Designing a minibinder against a DNA-binding protein from Rhodobacterales

The surface covered by the binder was largely nonpolar, running from an aromatic cluster along a helix toward the target's C-terminal tail, with charged residues at its edges. The target was a DNA-binding protein from Rhodobacterales, possibly a single domain of it, and the binder was a 68-residue pair of helices joined by a loop.

Target: MTAAATNLYLSVDQVALRYNVSKDSIWRWKRKGDFPAPVKLGGTTTRWRLADIEQWEVELACGFVASLSFEPDALMGR

Starting binder: SSEEEEELEKELERIFEYLKRQIEPKLPEYLKSKKYPEPTPQFEKRIRKKAYEIIEIIIKKIVKKLLQ

In silico complex, binder last:
């Protein structure tokens, strides 16, 4: 957790730029419950923790990998 | 023997490259089928990198099991 602990926080603009999508897409993803929730800095400023963003990316990738039905003999180069 | 280990490492690399080529076109379809209807190349690239890391770990564990 050390690198993420440099406490890098992303605005909605920065998150949208990360994926080259609209800000509306980010808010839609958050509303549907699939995207990590932001935090309030100083009680008023909405930001996303980079660590939470990266964890969500890992979880999405895990879901993708799990959707691939690999046969054991295919993995062994049958 | 280190020669047998070297040959195994080469085979693992071949398997990994083959799997990457087989799954590369599937990621855009997967993301599109979820709640991400416009998967941009930048979004795909980030997810693809993580997916390949996961697949590599899985392959290494399977091969390690076969060598026991």
């Amino acid at each position: 957790m050390t690198a993420a602990a440099t406490n890098l926080y992303l605005s909605v603009d920065q998150v949208a730029l990360r994926y080259n999508v609209s800000k509306d897409s980010i808010w839609r993803w958050k509303r549907k419950g699939d995207f990590p929730a932001p935090v309030k800095l100083g009680g008023t400023t909405t930001r996303w923790r980079l660590a939470d963003i990266e964890q969500w990316e890992v979880e999405l990738a895990c879901g993708f990998v799990a959707s691939l039905s690999f046969e054991p003999d295919a993995l062994m180069g049958r | 023997s280190s020669e047998e280990e070297e040959e195994l490492e080469k085979e693992l690399e071949r398997i990994f490259e083959y799997l990457k080529r087989q799954i590369e076109p599937k990621l855009p379809e997967y993301l599109k089928s979820k709640k991400y209807p416009e998967p941009t190349p930048q979004f795909e690239k980030r997810i693809r990198k993580k997916a390949y890391e996961i697949i590599e770990i899985i392959i290494k564990k399977i091969v390690k099991k076969l060598l026991q």

The binder's loop and the start of helix 2 lay over target Y19, W29, W56 and L60, while its two helices flanked target F64. Every structure and binding outcome here was computed, and none was measured. Each step mutated the working design, meaning the best so far, and was compared with it.

Step 1. L31M/Q42H/R46Q/K50E changed binder residues that touched target L60, Y19/N20, R18/Y19 and V58, respectively. The variant was predicted to bind far worse, and it could not be placed reliably on the target. One possible reason is that K50E put a negative charge near target E54 and E57.

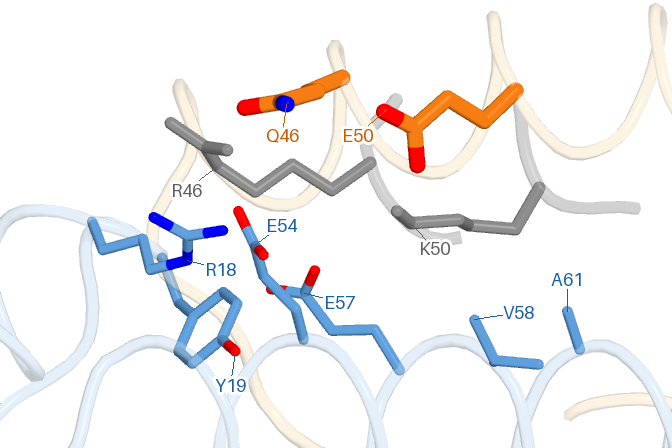
R46Q/K50E, overlaid on the earlier design's pose near target R18, Y19, E54 and E57, with old side chains gray, new ones orange and target residues blue. These views use one predicted model apiece and draw its polar contacts as dashes; the description keeps to bonds found in a majority of the models.

Step 2. In L19F/L27W/Y30Q/I54Y, binder L19 had touched target F70 and L75, L27 and Y30 had met target F64, and I54 had rested against target A61, C62 and V65. Computed binding went down sharply, leaving no trustworthy pose. Three larger aromatics may have crowded the interface just as the ring at position 30 was removed.

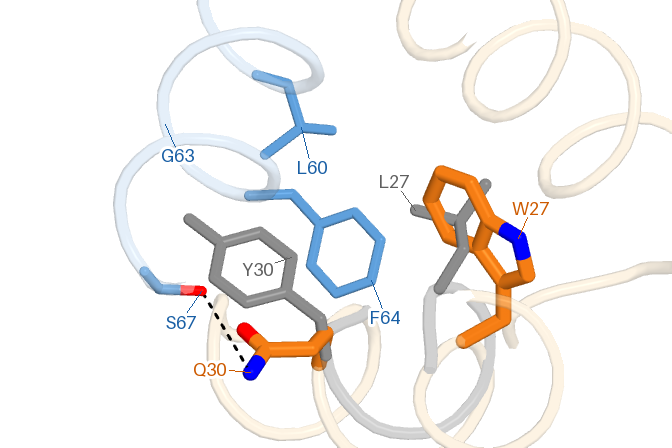
Y30Q/L27W beside target L60, G63, F64 and S67.

Step 3. I23M/E38K/F43Y altered binder I23, against target F64, L68 and F70; E38, grazing target V21; and F43, nestled among target Y19, W29, W56 and L60. It came out far behind in the prediction. M23 lost target F70 and Y43 lost target W29, which K38 only brushed. The added hydroxyl may have suited that nonpolar cluster poorly.

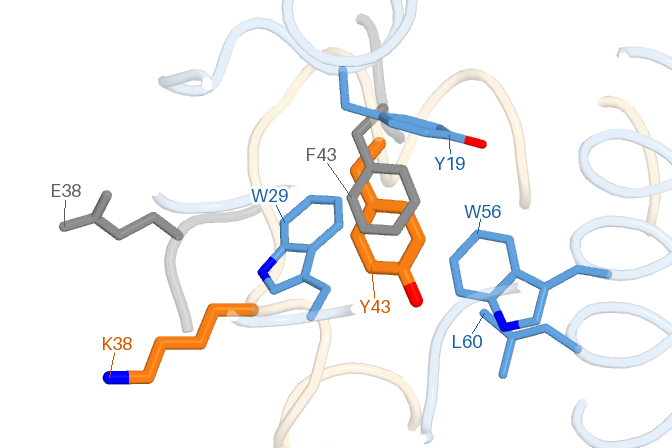
F43Y/E38K with target Y19, W29, W56 and L60.

Step 4. Y30V/L31H/K35N/I47M replaced the binder's ring beside target F64, its salt bridge to target D34, and the two side chains, L31 and I47, that met target L60. The set was computed to be strongly unfavorable, and its pose was uncertain. A short valine and a polar histidine probably covered this greasy stretch less well.

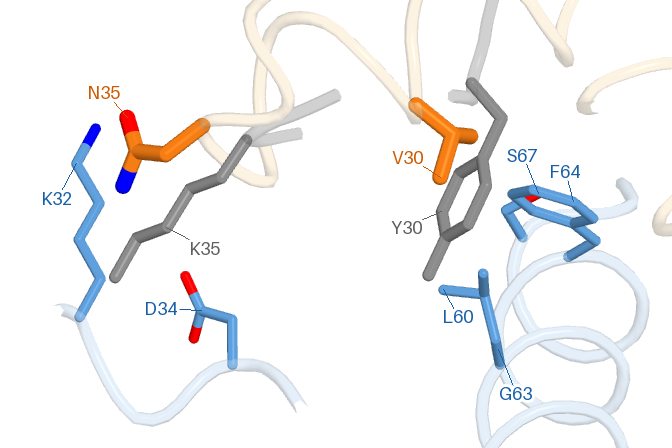
Y30V/K35N near target K32, D34, G63 and F64.

Step 5. K35G/Y36F/I58A changed the loop, where binder K35 paired with target D34 and Y36 lay against target W29, W56 and L60, and shortened I58, which skimmed target V65. This variant was predicted to bind better and became the working design. The G35 backbone hydrogen-bonded to target K32, F36 added target D34 to its neighbors, and binder K34 reached target L60. A58 made no lasting contact, and binder R46 lost its hydrogen bond to the target R18 backbone. Glycine's flexibility may have let the loop settle closer, though no mutation was tested alone.

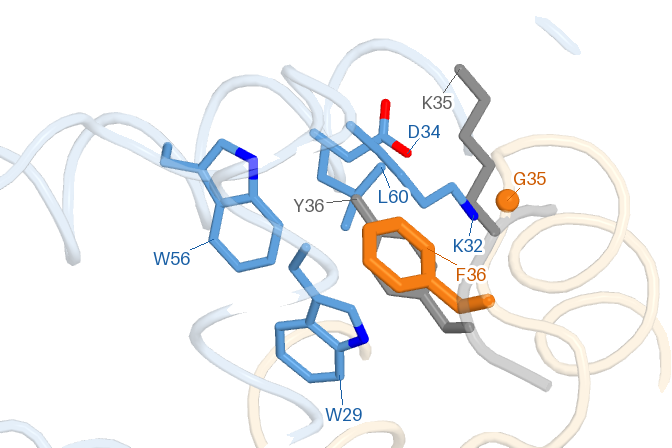
Y36F/K35G among target W29, K32, D34, W56 and L60.

Step 6. F36Y/Q42R/F43Y/A51L acted on both binder phenylalanines at target W29 and W56, on Q42 beside target Y19 and N20, and on A51 against target F64. Computed binding fell steeply, and no dependable pose emerged. Tyrosine at 36 had been accommodated in the starting design, so suspicion falls more on the other mutations, including a leucine where there may have been room only for alanine.

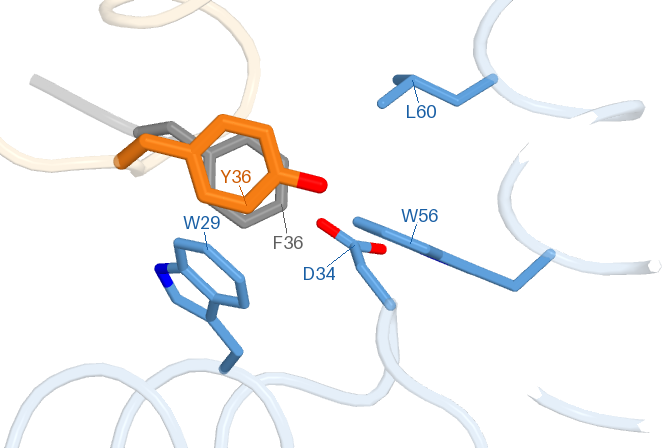
F36Y next to target W29, D34, W56 and L60.

Step 7. L19I/K50R/I54L made conservative swaps at binder residues touching target F70, E57/V58 and A61/C62/V65, respectively. Predicted binding was essentially unchanged, and the working design stayed. I19 kept its contact, and L54 lost target V65. R50 formed salt bridges with target E54 and E57 but also approached the positive target R18, so gains and losses may have canceled.

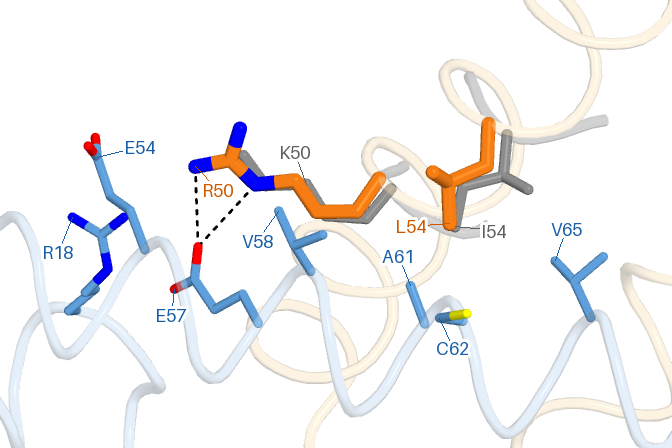
K50R/I54L with target R18, E54, E57, A61, C62 and V65.

Step 8. R14S/Y30I/K50N/A51Y changed binder R14, which had no stable partner, Y30 and A51, both at target F64, and K50, beside target E57 and V58. The variant came out well behind in the prediction, without a credible pose. Isoleucine could not reproduce Y30's hydrogen bond to the target backbone, and tyrosine was plausibly too large at 51.

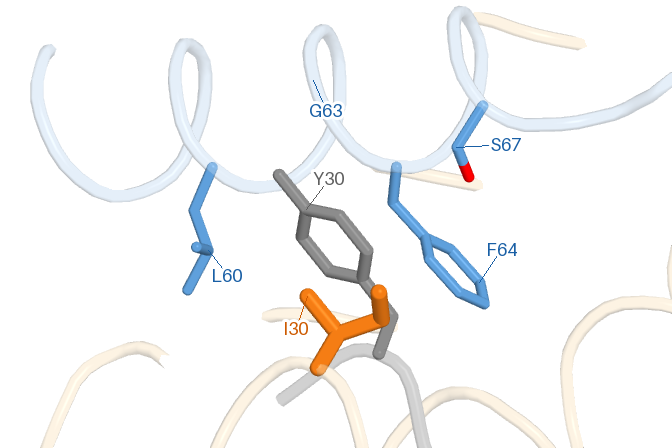
Y30I beside target L60, G63, F64 and S67.

Step 9. E11K/L12A/Q42A/I62R changed three binder positions with no steady target contact, along with Q42, which touched target Y19 and N20. Computed binding went up, and these mutations were carried forward. K11 hydrogen-bonded to the target M76 backbone, R62 formed a salt bridge with target D73, and both joined binder A12 and L66 around target M76. Binder I15 gained target L75 and I55 gained target F70, while A42 kept only target Y19. The benefit probably came from holding the target's tail between the helices.

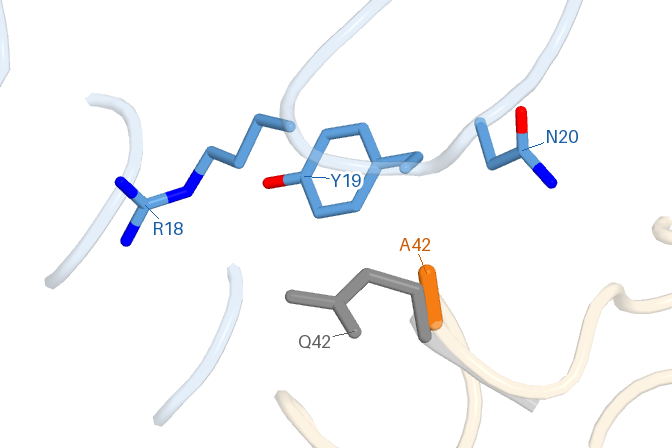
Q42A near target R18, Y19 and N20.

Step 10. L27M/I54V/I55F varied binder residues lying against target F64, A61/C62/V65 and V65/F70, respectively. The combination was computed to be highly unfavorable. M27 and F55 kept their partners, and binder Y30 gained a hydrogen bond to the target L60 backbone, but V54 reached only target C62. The shorter side chain may have left a gap along the target helix.

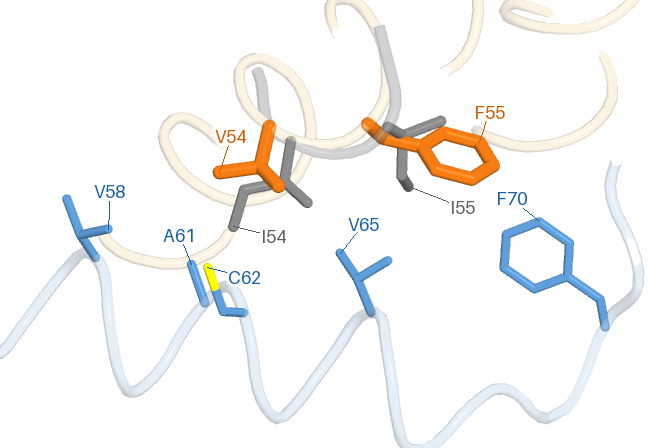
I54V/I55F with target A61, C62, V65 and F70.

Step 11. A42G/F43A/A58F involved binder A42 on target Y19, F43 in the aromatic cluster, and A58, which had no regular contact. It was predicted to bind much worse. G42 made a backbone hydrogen bond with target Y19, but A43 hardly reached that residue, and F58 only grazed target V65 and F70. The salt bridge from binder K50 to target E57 also disappeared. Removing the F43 ring likely left a hollow in the cluster.

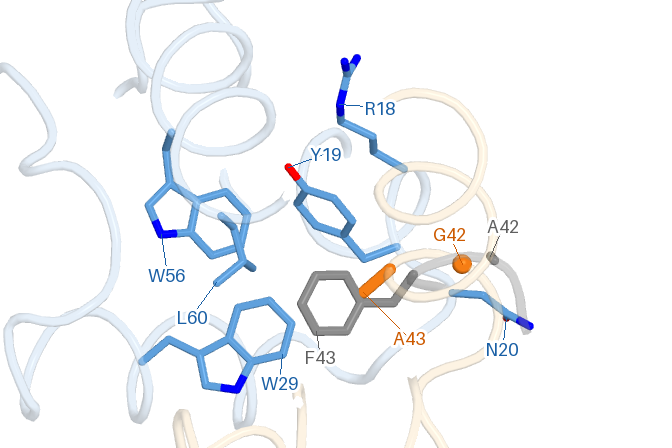
F43A/A42G among target Y19, W29, W56 and L60.

Step 12. L8I/L19N/P28E/I59L changed binder L8 at target M76, L19 at target F70 and L75, and two residues without steady contacts. The variant came out behind in the prediction. Binder positions 8, 11 and 12 all lost target M76, and N19 merely brushed target E71. L59 picked up target F70, and binder R62 and L66 reached target L75. The tail apparently rearranged, perhaps because polar asparagine offered it a poor resting place.

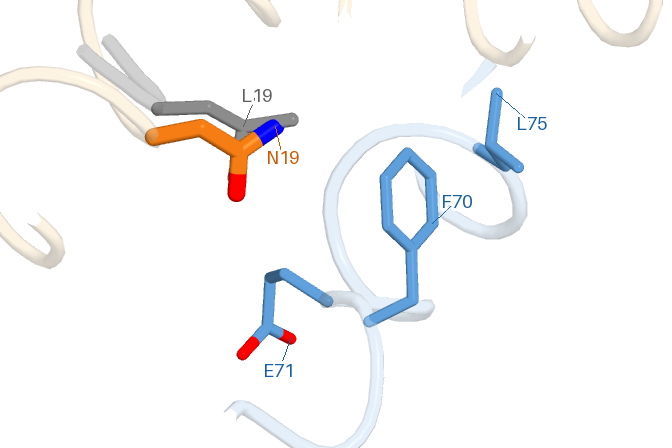
L19N near target F70, E71 and L75.

Step 13. L27F/Y30F/R46A/V63R altered binder L27 and Y30 at target F64, R46 against target R18 and Y19, and V63, which skimmed target M76. Computed binding dropped a long way. F27 kept its partner, and R63 remained marginal. F30 gained target L60 but lost target S67 and the backbone hydrogen bond, while the loop's bond to target K32 also went. A46 no longer set a positive charge beside target R18, but any relief was seemingly outweighed by the lost contacts.

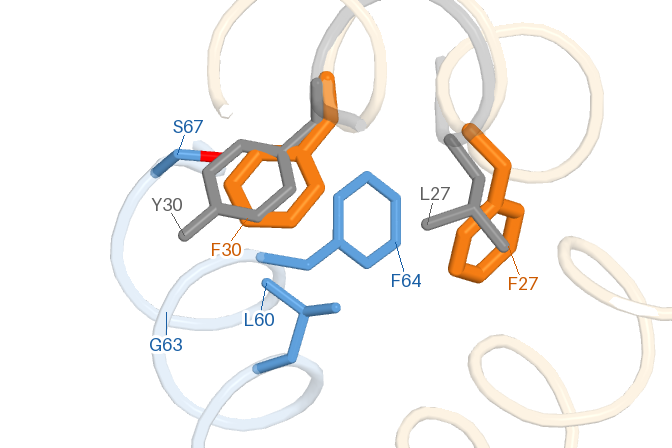
Y30F/L27F with target L60, G63, F64 and S67.

Step 14. With L27M/L31V/I54Y, the affected binder residues had touched target F64, L60 and A61/C62/V65, respectively. The prediction put this variant far behind. M27 retained its contact, V31 fell short of the target, and Y54 lost target A61. Binder Y30 moved toward target L60, and A51 lost target F64. Since smaller and larger residues at 54 both accompanied losses, this site may demand a close fit.

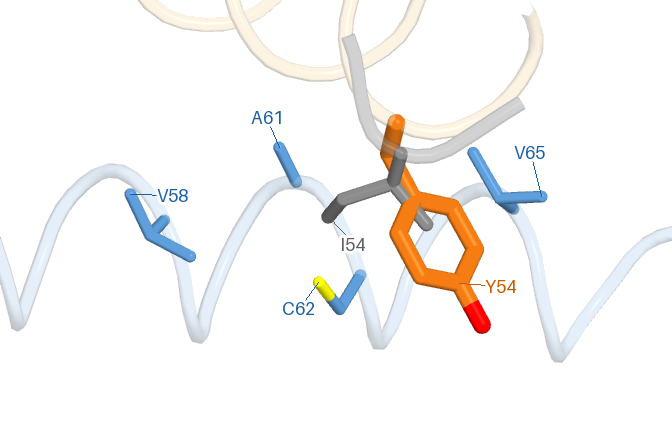
I54Y beside target V58, A61, C62 and V65.

Step 15. I15M/L19F/F36L/K50Q changed binder I15 and L19 along the target's tail, F36 at target W29, D34 and W56, and K50, paired with target E57. The variant was predicted to bind considerably worse. M15 added target P72 and F19 kept its partners, but L36 traded target W29 for L60, and Q50 lost the salt bridge. New contacts elsewhere, including binder P37 with target W29, apparently could not replace the ring and the charge.

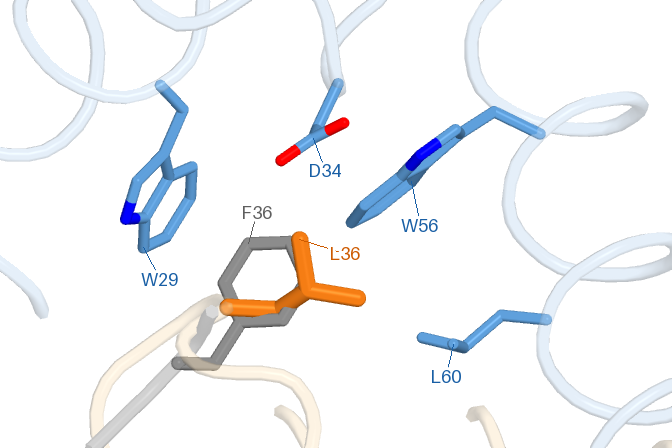
F36L among target W29, D34, W56 and L60.

Step 16. In L27M/T40D/A51S/L66W, binder L27 and A51 had touched target F64, T40 had hydrogen-bonded to the target Y19 backbone, and L66 had met target M76. These mutations were computed to be very unfavorable. M27 and S51 stayed on target F64, but D40 lost its hydrogen bond, as did binder G35, and W66 moved to target R78. Both ends of the interface may have loosened. Binder Y30 turned toward target L60, as in every variant carrying L27M.

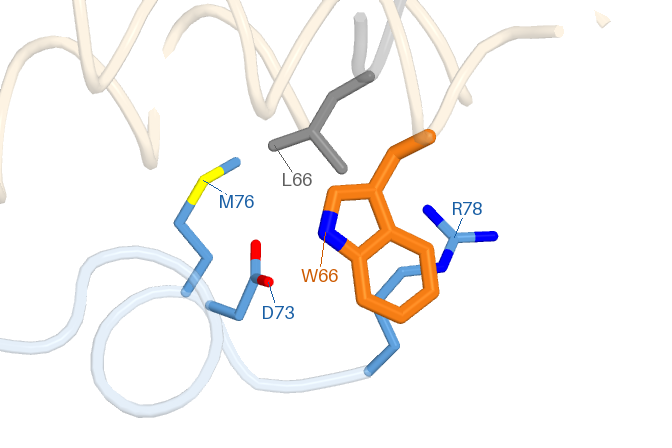
L66W near target D73, M76 and R78.

Step 17. K34F/F43T/R46W replaced binder K34 at target L60, F43 in the aromatic cluster, and R46 at target R18 and Y19. Computed binding went down markedly, and the binder's placement became unreliable. No contacts could be read, but threonine probably filled too little of the space F43 had occupied.

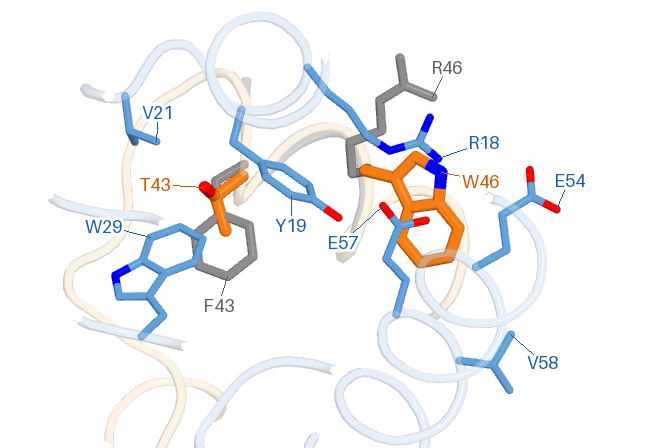
R46W/F43T, overlaid on the earlier design's pose near target R18, Y19, W29 and E57.

The best design overall came from step 9 and carried E11K/L12A/K35G/Y36F/Q42A/I58A/I62R. It was predicted to bind far better than the start, with a confidently modeled interface.

Final binder: SSEEEEELEKKAERIFEYLKRQIEPKLPEYLKSKGFPEPTPAFEKRIRKKAYEIIEIAIKKRVKKLLQ

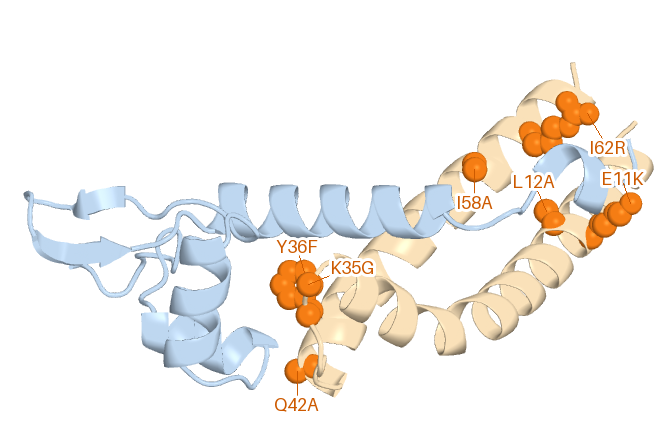
The final complex, with the target pale blue, the binder pale orange and side chains that differ from the start as orange spheres.

Because mutations always came in groups, the preferences of single positions remain inferences. At the target's aromatic cluster of Y19, W29 and W56, the predictions favored phenylalanine at binder 36 and 43, glycine at 35, and a threonine at 40 that could bond to the target backbone. Along target L60 to V65, they favored tyrosine at binder 30, alanine at 51, and medium aliphatic side chains at 23, 27, 31, 47, 54 and 55. A positive residue at binder 50 suited target E57. At the tail, they favored aliphatic residues at binder 8, 15, 19 and 66 and alanine at 12, with K11 bonding to the target M76 backbone and R62 pairing with target D73.

The predictions disfavored variants that replaced F43 or Y30, enlarged A51, removed the positive charge at 50, put a polar residue at 19, or made position 54 much bulkier or smaller. They leaned toward keeping the close-fitting nonpolar center intact and adding contacts at the binder's loop and the target's tail.